# Editing an antibody Fv against ArfGAP with dual PH domains 2

The target was primate ArfGAP with dual PH domains 2.

Target sequence: MGDRERNKKRLLELLQAAGTGNAHCADCGAADPDWASYKLGIFICLNCSGVHRNFPDISKVKSVRLDFWDDSIVEGLKGTMDSS

Starting heavy (HC) and light (LC) chains, each numbered sequentially: VH: EVQLVESGAEVKKPGASVKVSCKASGYTSTHSYIHWVRQAPGQRLEWMGWIHDESPDTKYSQKFQDRVTITRDTSASTAYMELSSLRSEDTAIYYCARLETRYDSDDDGVVLIGIAYWGQGTLVTVSS VL: QSALTQPASVSGSPGQSITISCTGTSSDIGGYNYVSWFQQHPGKAPKLMLYDVSKRPSGVSSRFSGSKSGNTASLTISGLQAEDEADYYCSSIASGLESVFGGGTKLTVL

A model of the two together, with the target as the first chain:
Amino acid sequence: MGDRERNKKRLLELLQAAGTGNAHCADCGAADPDWASYKLGIFICLNCSGVHRNFPDISKVKSVRLDFWDDSIVEGLKGTMDSS
Amino acid sequence: EVQLVESGAEVKKPGASVKVSCKASGYTSTHSYIHWVRQAPGQRLEWMGWIHDESPDTKYSQKFQDRVTITRDTSASTAYMELSSLRSEDTAIYYCARLETRYDSDDDGVVLIGIAYWGQGTLVTVSS
Amino acid sequence: QSALTQPASVSGSPGQSITISCTGTSSDIGGYNYVSWFQQHPGKAPKLMLYDVSKRPSGVSSRFSGSKSGNTASLTISGLQAEDEADYYCSSIASGLESVFGGGTKLTVL
């Protein structure tokens, strides 16, 4: 299993973890949010990811499906989620 | 410039299978997805599924998941769509199309543009 | 998967403006603002005219504009020309990069 496939699985597990609320966009509540602010530690939908790009000082966004996620970025996302 | 060239028209009998190829050239450095979309005569565009251009990642429309297989040959820059158990209502033009993205250095991430690059279409006719 | 509803046909005269509607639900158009519009001439592949509701790809005329209100997206073509006669499809890109298309609208230029 390559790094891309492993990290995609890790992100999907975070997205669907019970009791976290991650299965819905943190901003608007839309289901299946497959974008993330890795600076804010939240999952967001495609539409809200576009809004976040207007505020680069507070949010950095990647797509779960379109972007490559190295291990350090995934760990950073988890760490921010845990501390909030 | 991204170009997609599909294989030629096919005539098939009910119950057979068809495999359409889609050769890509001119890719940017950003990896993306090849979508398959069909259009029966006088009908709407209908999404069938996609495949990632580097990993084995695929997704299928619920309608087609039992009969469609999407694969690729990375060394030939070619994607394939195989539809089995053909019926007369499968007579359609089959398009491959590539999702366009742009890299945003501020986010170290991609921006979604849309399905901007289309093959010329492959007519598949299913008749007895 | 849900279908998007478009009028079957619209018509206009050269120089006029026309609008084509695309109505979905809160699960697609209303919840996801990522709306695309495609133009398709007979025998040709679709061409992306607008994405993200209102953005134009390079090379698309500013006569094509888009908007969204609630569960309805709209394509407006101003200064209508003969070559605008074509089928027009709206599309929404859902989570997981699935595409949902409208039924298409035939534009006739009189």

Every structure and outcome described here was computed, and none was measured.

## Step 1: LC Y32H

LC Tyr32, in CDR-L1, only grazed target Ala30 and Cys45. Its replacement by histidine was favored by the calculation, and this design became the template, the basis for further edits. The smaller ring rested against target Leu46, suggesting a better fit beside that hydrophobic side chain.

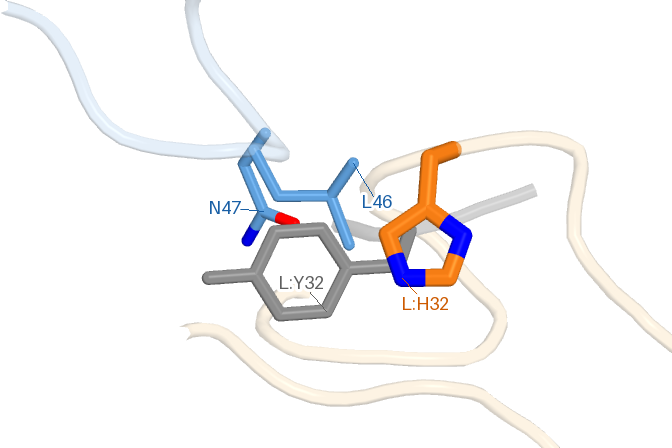
LC Y32H near target Leu46 and Asn47, with the old binder overlaid on the new pose (old side chain gray, new orange, target residues blue). Dashes in these pictures mark polar contacts in a single prediction; the text follows the consensus of the predictions, so the two can differ.

## Step 2: HC Y33L

In CDR-H1, HC Tyr33 hydrogen-bonded to target Lys8 and lay against Arg65 and Leu66. With leucine the modelled interface improved, and the edit entered the template. Leucine kept only the Leu66 contact, while salt bridges formed from HC Glu54 to target Arg4 and HC Asp107 to target Arg53. A compact nonpolar group apparently sufficed here.

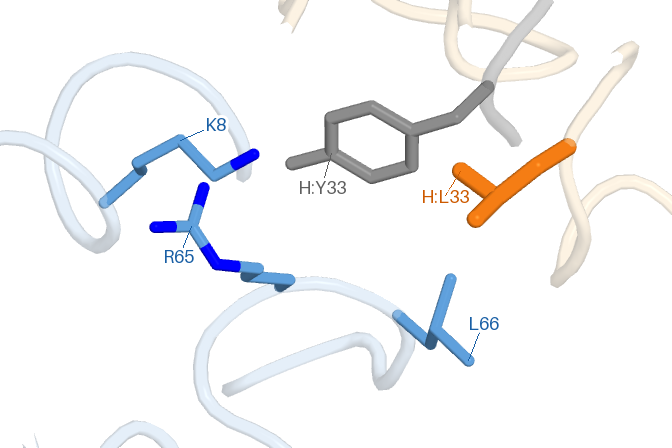
HC Y33L beside target Lys8, Arg65 and Leu66.

## Step 3: LC G31A

LC Gly31, in CDR-L1, made marginal contact with target Asn47. Alanine made little difference, so the template stood. It too merely brushed Asn47, and its methyl group seemingly found nothing to cover.

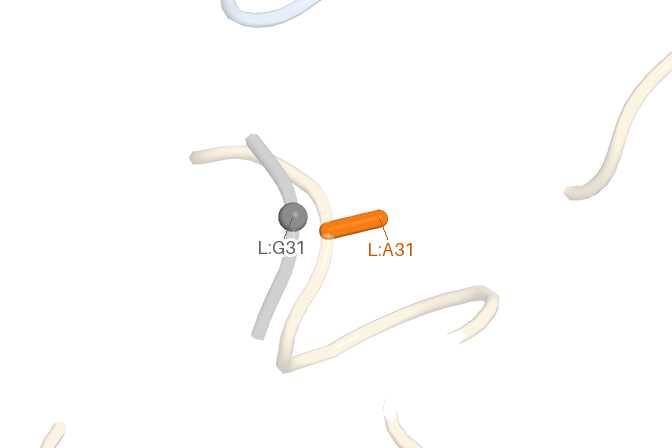
LC G31A, with the old binder overlaid on the new pose.

## Step 4: HC D108E

HC Asp108, in CDR-H3, leaned on target Tyr38 and hydrogen-bonded to it. The calculation was indifferent to glutamate, which was not kept. The longer residue made a backbone hydrogen bond with target Lys62 instead, perhaps an even trade.

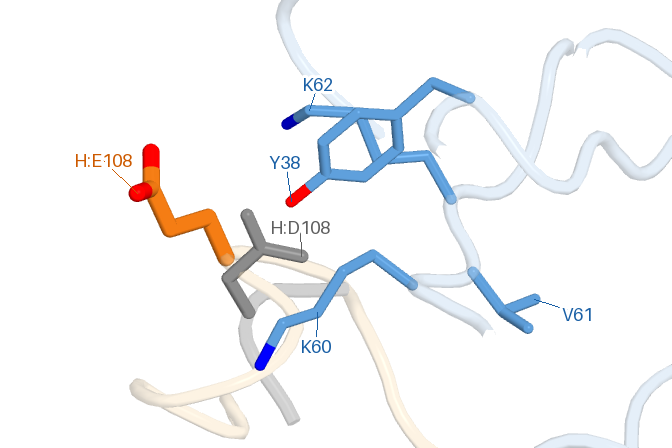
HC D108E with target Tyr38, Lys60, Val61 and Lys62.

## Step 5: HC D108M

Methionine next replaced the same aspartate, removing the charge beside target Tyr38. The modelled interface held level, and the template was unchanged. Methionine settled against target Pro56, Lys60 and Val61, so nonpolar contact may have offset the lost hydrogen bond.

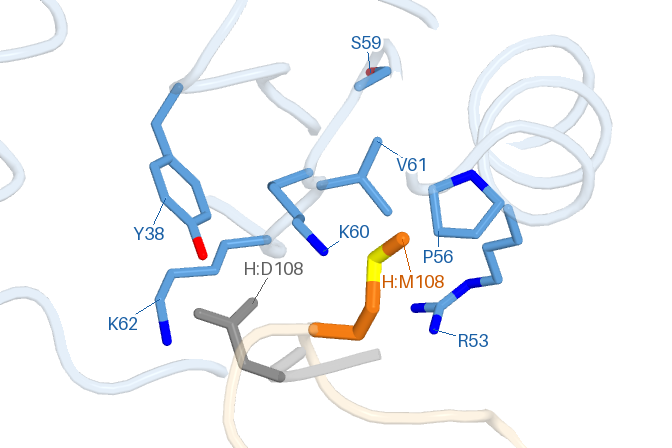
HC D108M among target Tyr38, Pro56, Lys60 and Val61.

## Step 6: HC P56Y and HC G109L

HC Pro56, in CDR-H2, rested on target Glu5, while HC Gly109, in CDR-H3, skimmed target Arg53, Val61, Lys62 and Asp67. The pair was strongly disfavored by the calculation and dropped. Tyrosine scarcely reached Glu5. Leucine met Arg53, but HC Val110 lost its backbone hydrogen bond to that residue and its contact with target Trp35. This step alone could not apportion the blame.

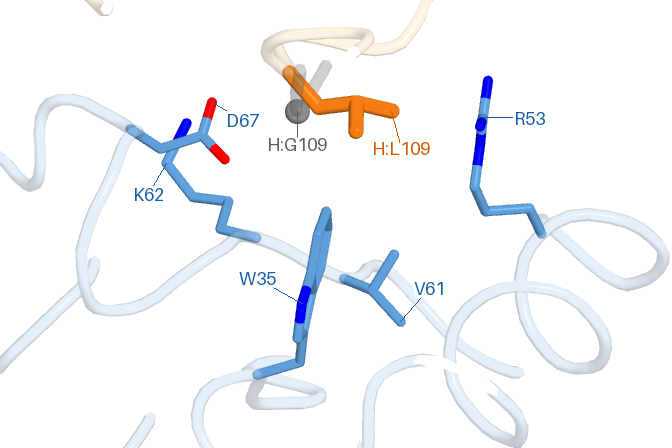
HC G109L among target Trp35, Arg53, Val61, Lys62 and Asp67.

## Step 7: LC S27T

LC Ser27, in CDR-L1, lay at the edge of target Asn47. Threonine was neither favored nor disfavored, and serine stayed. No contacts changed, as might be expected for a conservative edit at the periphery.

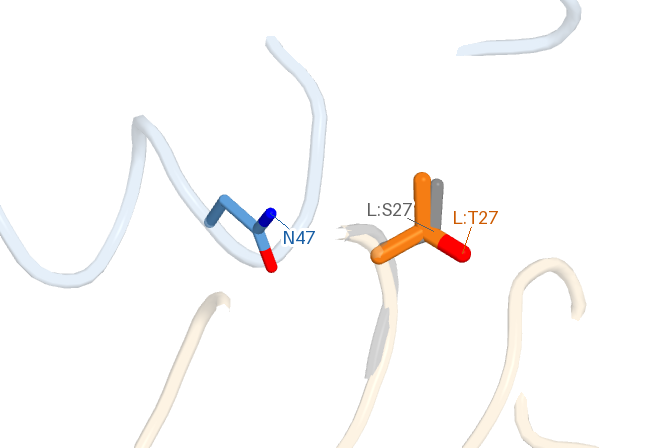
LC S27T beside target Asn47.

## Step 8: HC D57Y and LC L97Y

HC Asp57, in CDR-H2, formed salt bridges with target Lys8 and Arg65, and LC Leu97, in CDR-L3, lay against target Arg65 and Leu66. With two tyrosines the modelled interface deteriorated, and neither was retained. HC Tyr57 contacted target Lys8 and Leu12. LC Tyr97 touched target Asp34 and Leu66 and hydrogen-bonded to Trp35 and Ser63. These contacts may not have repaid the lost salt bridges, although the edits were not separated.

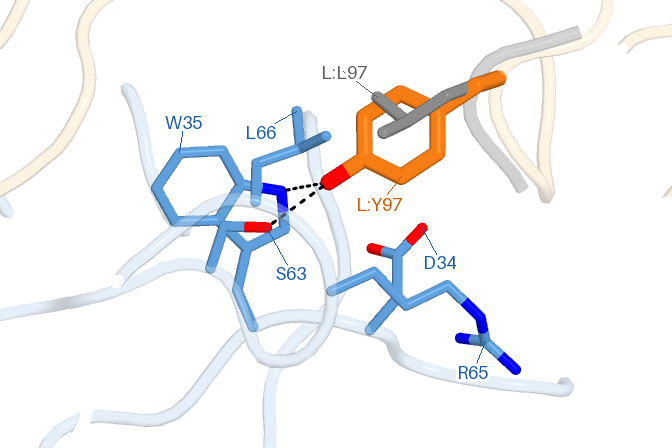
LC L97Y with target Asp34, Trp35, Ser63, Arg65 and Leu66.

## Step 9: HC G109L

HC Gly109, lightly touching target Arg53 and its surroundings, was now edited alone. The modelled interface deteriorated sharply, so glycine remained. Leucine again pressed on Arg53, and HC Val110 again lost its backbone bond there and its contact with target Trp35. This edit was enough to cause a loss like that in step 6, probably because the loop needed glycine's small size or flexibility.

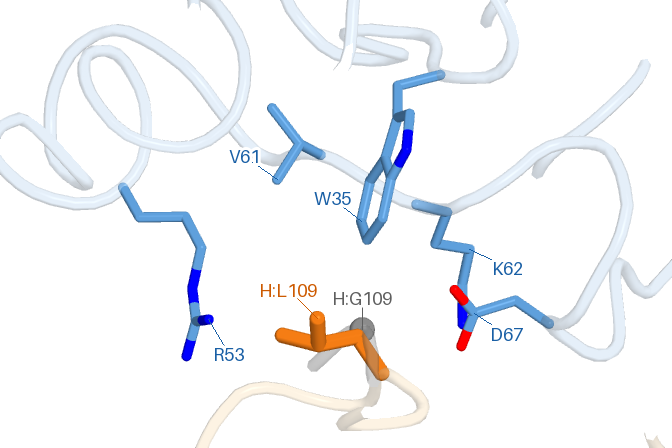
HC G109L near target Trp35, Arg53 and Asp67.

## Step 10: LC G31E

Glutamate replaced LC Gly31, which had just brushed target Asn47. The calculation disfavored it, and it was set aside. It gained a backbone hydrogen bond to Asn47, but LC Ser26 lost its own, and LC His32 left target Leu46. Alanine had also lost the Ser26 bond without penalty, so the Leu46 contact or the added charge was the likelier cause.

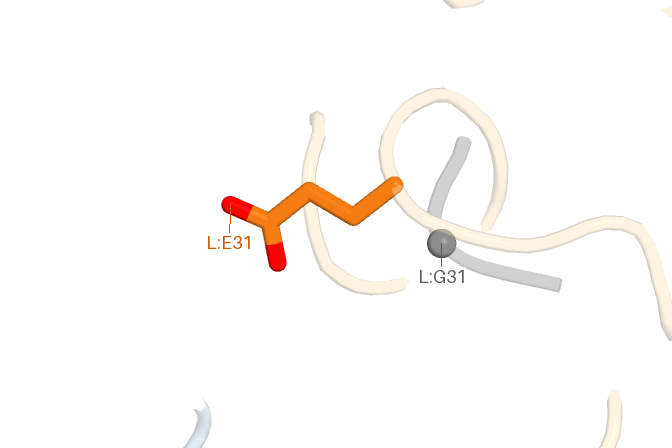
LC G31E, with the old binder overlaid on the new pose.

## Step 11: LC L97W

LC Leu97, nestled against target Arg65 and Leu66, became tryptophan. The edit was disfavored by the calculation and discarded. Tryptophan hydrogen-bonded to target Asp34 and touched Trp35 and Leu66, but gave up Arg65, while HC Val110 lost contact with Trp35. The bulky ring may have gained its contacts at the expense of CDR-H3.

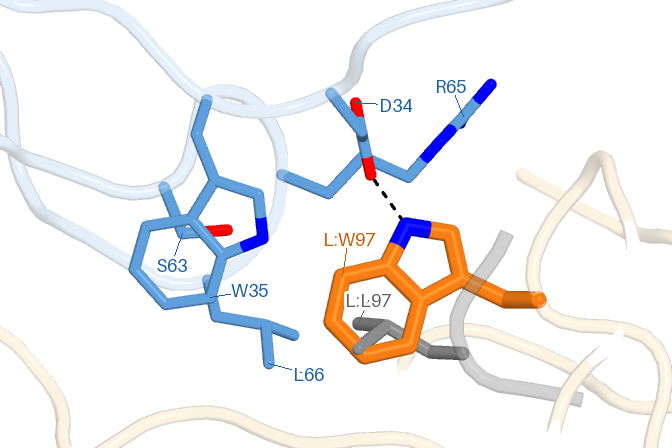
LC L97W with target Asp34, Trp35, Arg65 and Leu66.

## Step 12: HC H31N and LC H32N

HC His31, in CDR-H1, lay against target Asp67, and LC His32 against target Leu46. The modelled interface improved with the two asparagines, and both joined the template. HC Asn31 only grazed target Arg4 and Leu66, whereas LC Asn32 hydrogen-bonded to target Asn47. LC Ser27 added a backbone bond to Asn47, and HC Lys59 exchanged a like-charge approach to target Arg65 for a salt bridge with target Asp32. Better polar pairing plausibly helped, though neither edit could be credited alone.

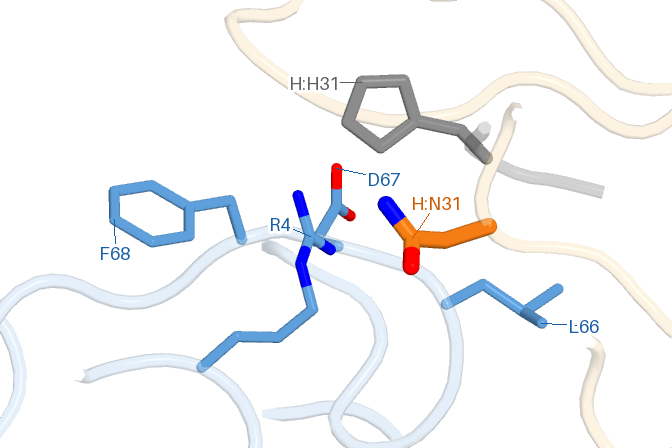
HC H31N near target Arg4, Leu66, Asp67 and Phe68.

## Step 13: LC G96N

LC Gly96, in CDR-L3, made faint contact with target Asp32 and Asp34. Asparagine was disfavored by the calculation and left out. It formed a backbone hydrogen bond to Asp34 and a hydrogen bond to target Arg65. However, HC Lys59 lost its salt bridge and again approached Arg65, while HC Ser55 lost its bond to target Lys8. Those costs probably outweighed the local gains.

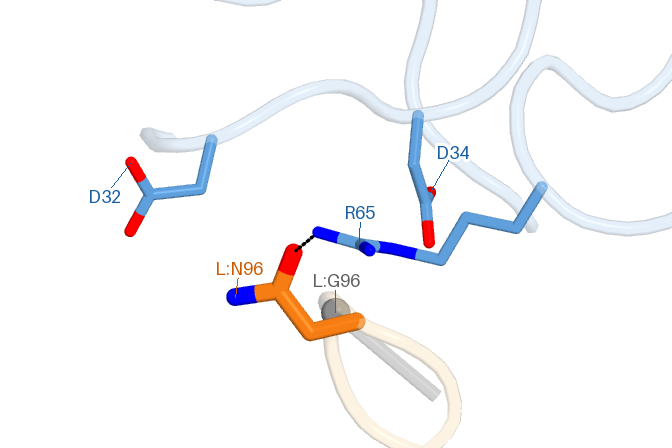
LC G96N beside target Asp32, Asp34 and Arg65.

## Step 14: LC L97F and LC S99T

LC Leu97 contacted target Arg65 and Leu66, while LC Ser99, in the same loop, had no lasting target contact. The pair left the modelled interface about as good as before and was not adopted. Phenylalanine kept both contacts and added target Trp35, while threonine remained unengaged. Loss of the HC Lys59 salt bridge may have cancelled any gain.

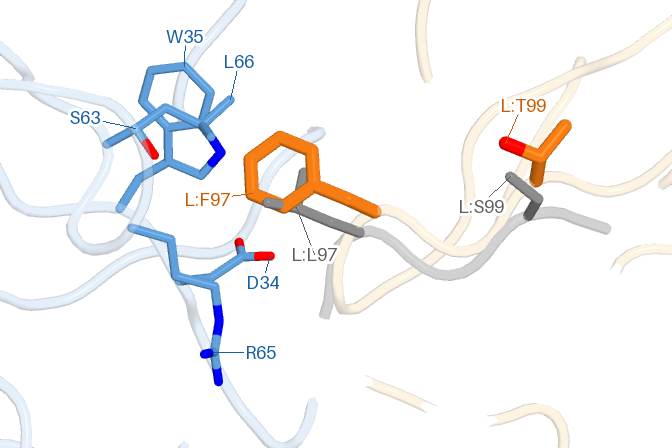
LC L97F and LC S99T with target Trp35, Arg65 and Leu66.

## Step 15: LC S95R

LC Ser95, in CDR-L3, skirted target Ala31 and Asp32. The calculation showed no clear preference for arginine, and the template stood. Arginine hydrogen-bonded to the Ala31 backbone, but HC Lys59 lost its bridge to Asp32, perhaps another even exchange.

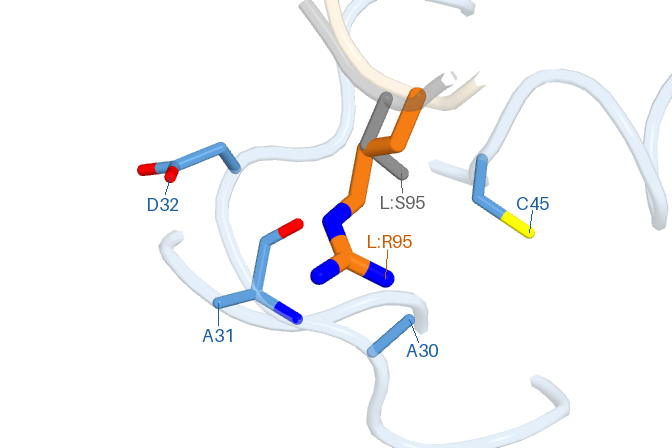
LC S95R near target Ala30, Ala31, Asp32 and Cys45.

## Step 16: LC A94V and LC G96N

In CDR-L3, LC Ala94 barely reached target Leu46, and LC Gly96 grazed target Asp32 and Asp34. Editing both made the modelled interface deteriorate, and the pair was dropped. Valine added no firm contact. Asparagine again bonded to target Asp34 and Arg65 while HC Lys59 lost its salt bridge, so the likeness to step 13 implicated G96N.

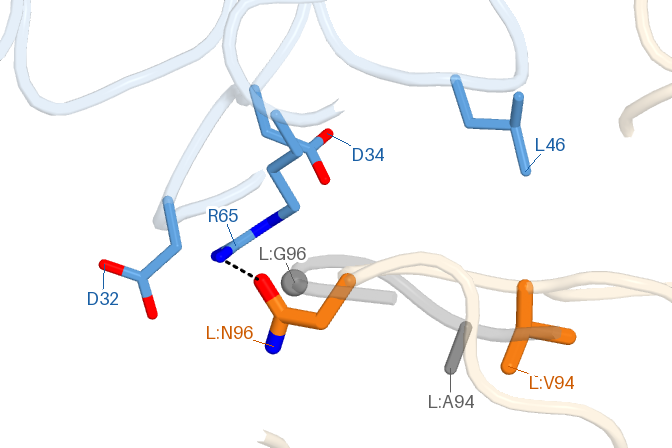
LC A94V and LC G96N with target Asp32, Asp34, Leu46 and Arg65.

## The final design: HC H31N, HC Y33L and LC Y32N

The template from step 12 was the best overall. The calculation strongly favored it over the start, and its interface was predicted with confidence.

Final sequences: VH: EVQLVESGAEVKKPGASVKVSCKASGYTSTNSLIHWVRQAPGQRLEWMGWIHDESPDTKYSQKFQDRVTITRDTSASTAYMELSSLRSEDTAIYYCARLETRYDSDDDGVVLIGIAYWGQGTLVTVSS VL: QSALTQPASVSGSPGQSITISCTGTSSDIGGNNYVSWFQQHPGKAPKLMLYDVSKRPSGVSSRFSGSKSGNTASLTISGLQAEDEADYYCSSIASGLESVFGGGTKLTVL

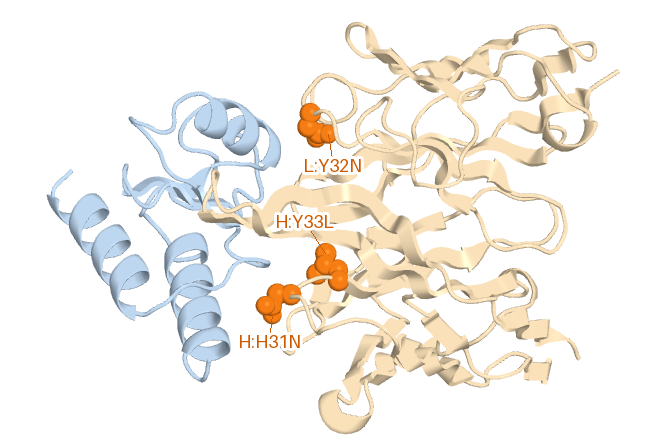
The final complex, with the target pale blue, the binder pale orange and side chains differing from the start as orange spheres.

The predictions favored moderately sized nonpolar side chains around target Leu66, supplied by HC Leu33 and LC Leu97, while LC Tyr34 and LC Ile93 covered target Leu46. Complementary polar groups accompanied these patches: acidic HC Asp57 for target Lys8 and Arg65, basic HC Lys59 for target Asp32, and the amide of LC Asn32 for target Asn47. In CDR-H3, HC Gly109 appeared to let HC Val110 lie against target Trp35 and keep its backbone bond to target Arg53, whereas HC position 108 accepted either an acid or methionine.

The predictions argued most strongly against leucine at HC 109, and also against asparagine at LC 96, glutamate at LC 31, tryptophan at LC 97, and tyrosines together at HC 57 and LC 97. Each of these edits made new contacts while established ones nearby were lost.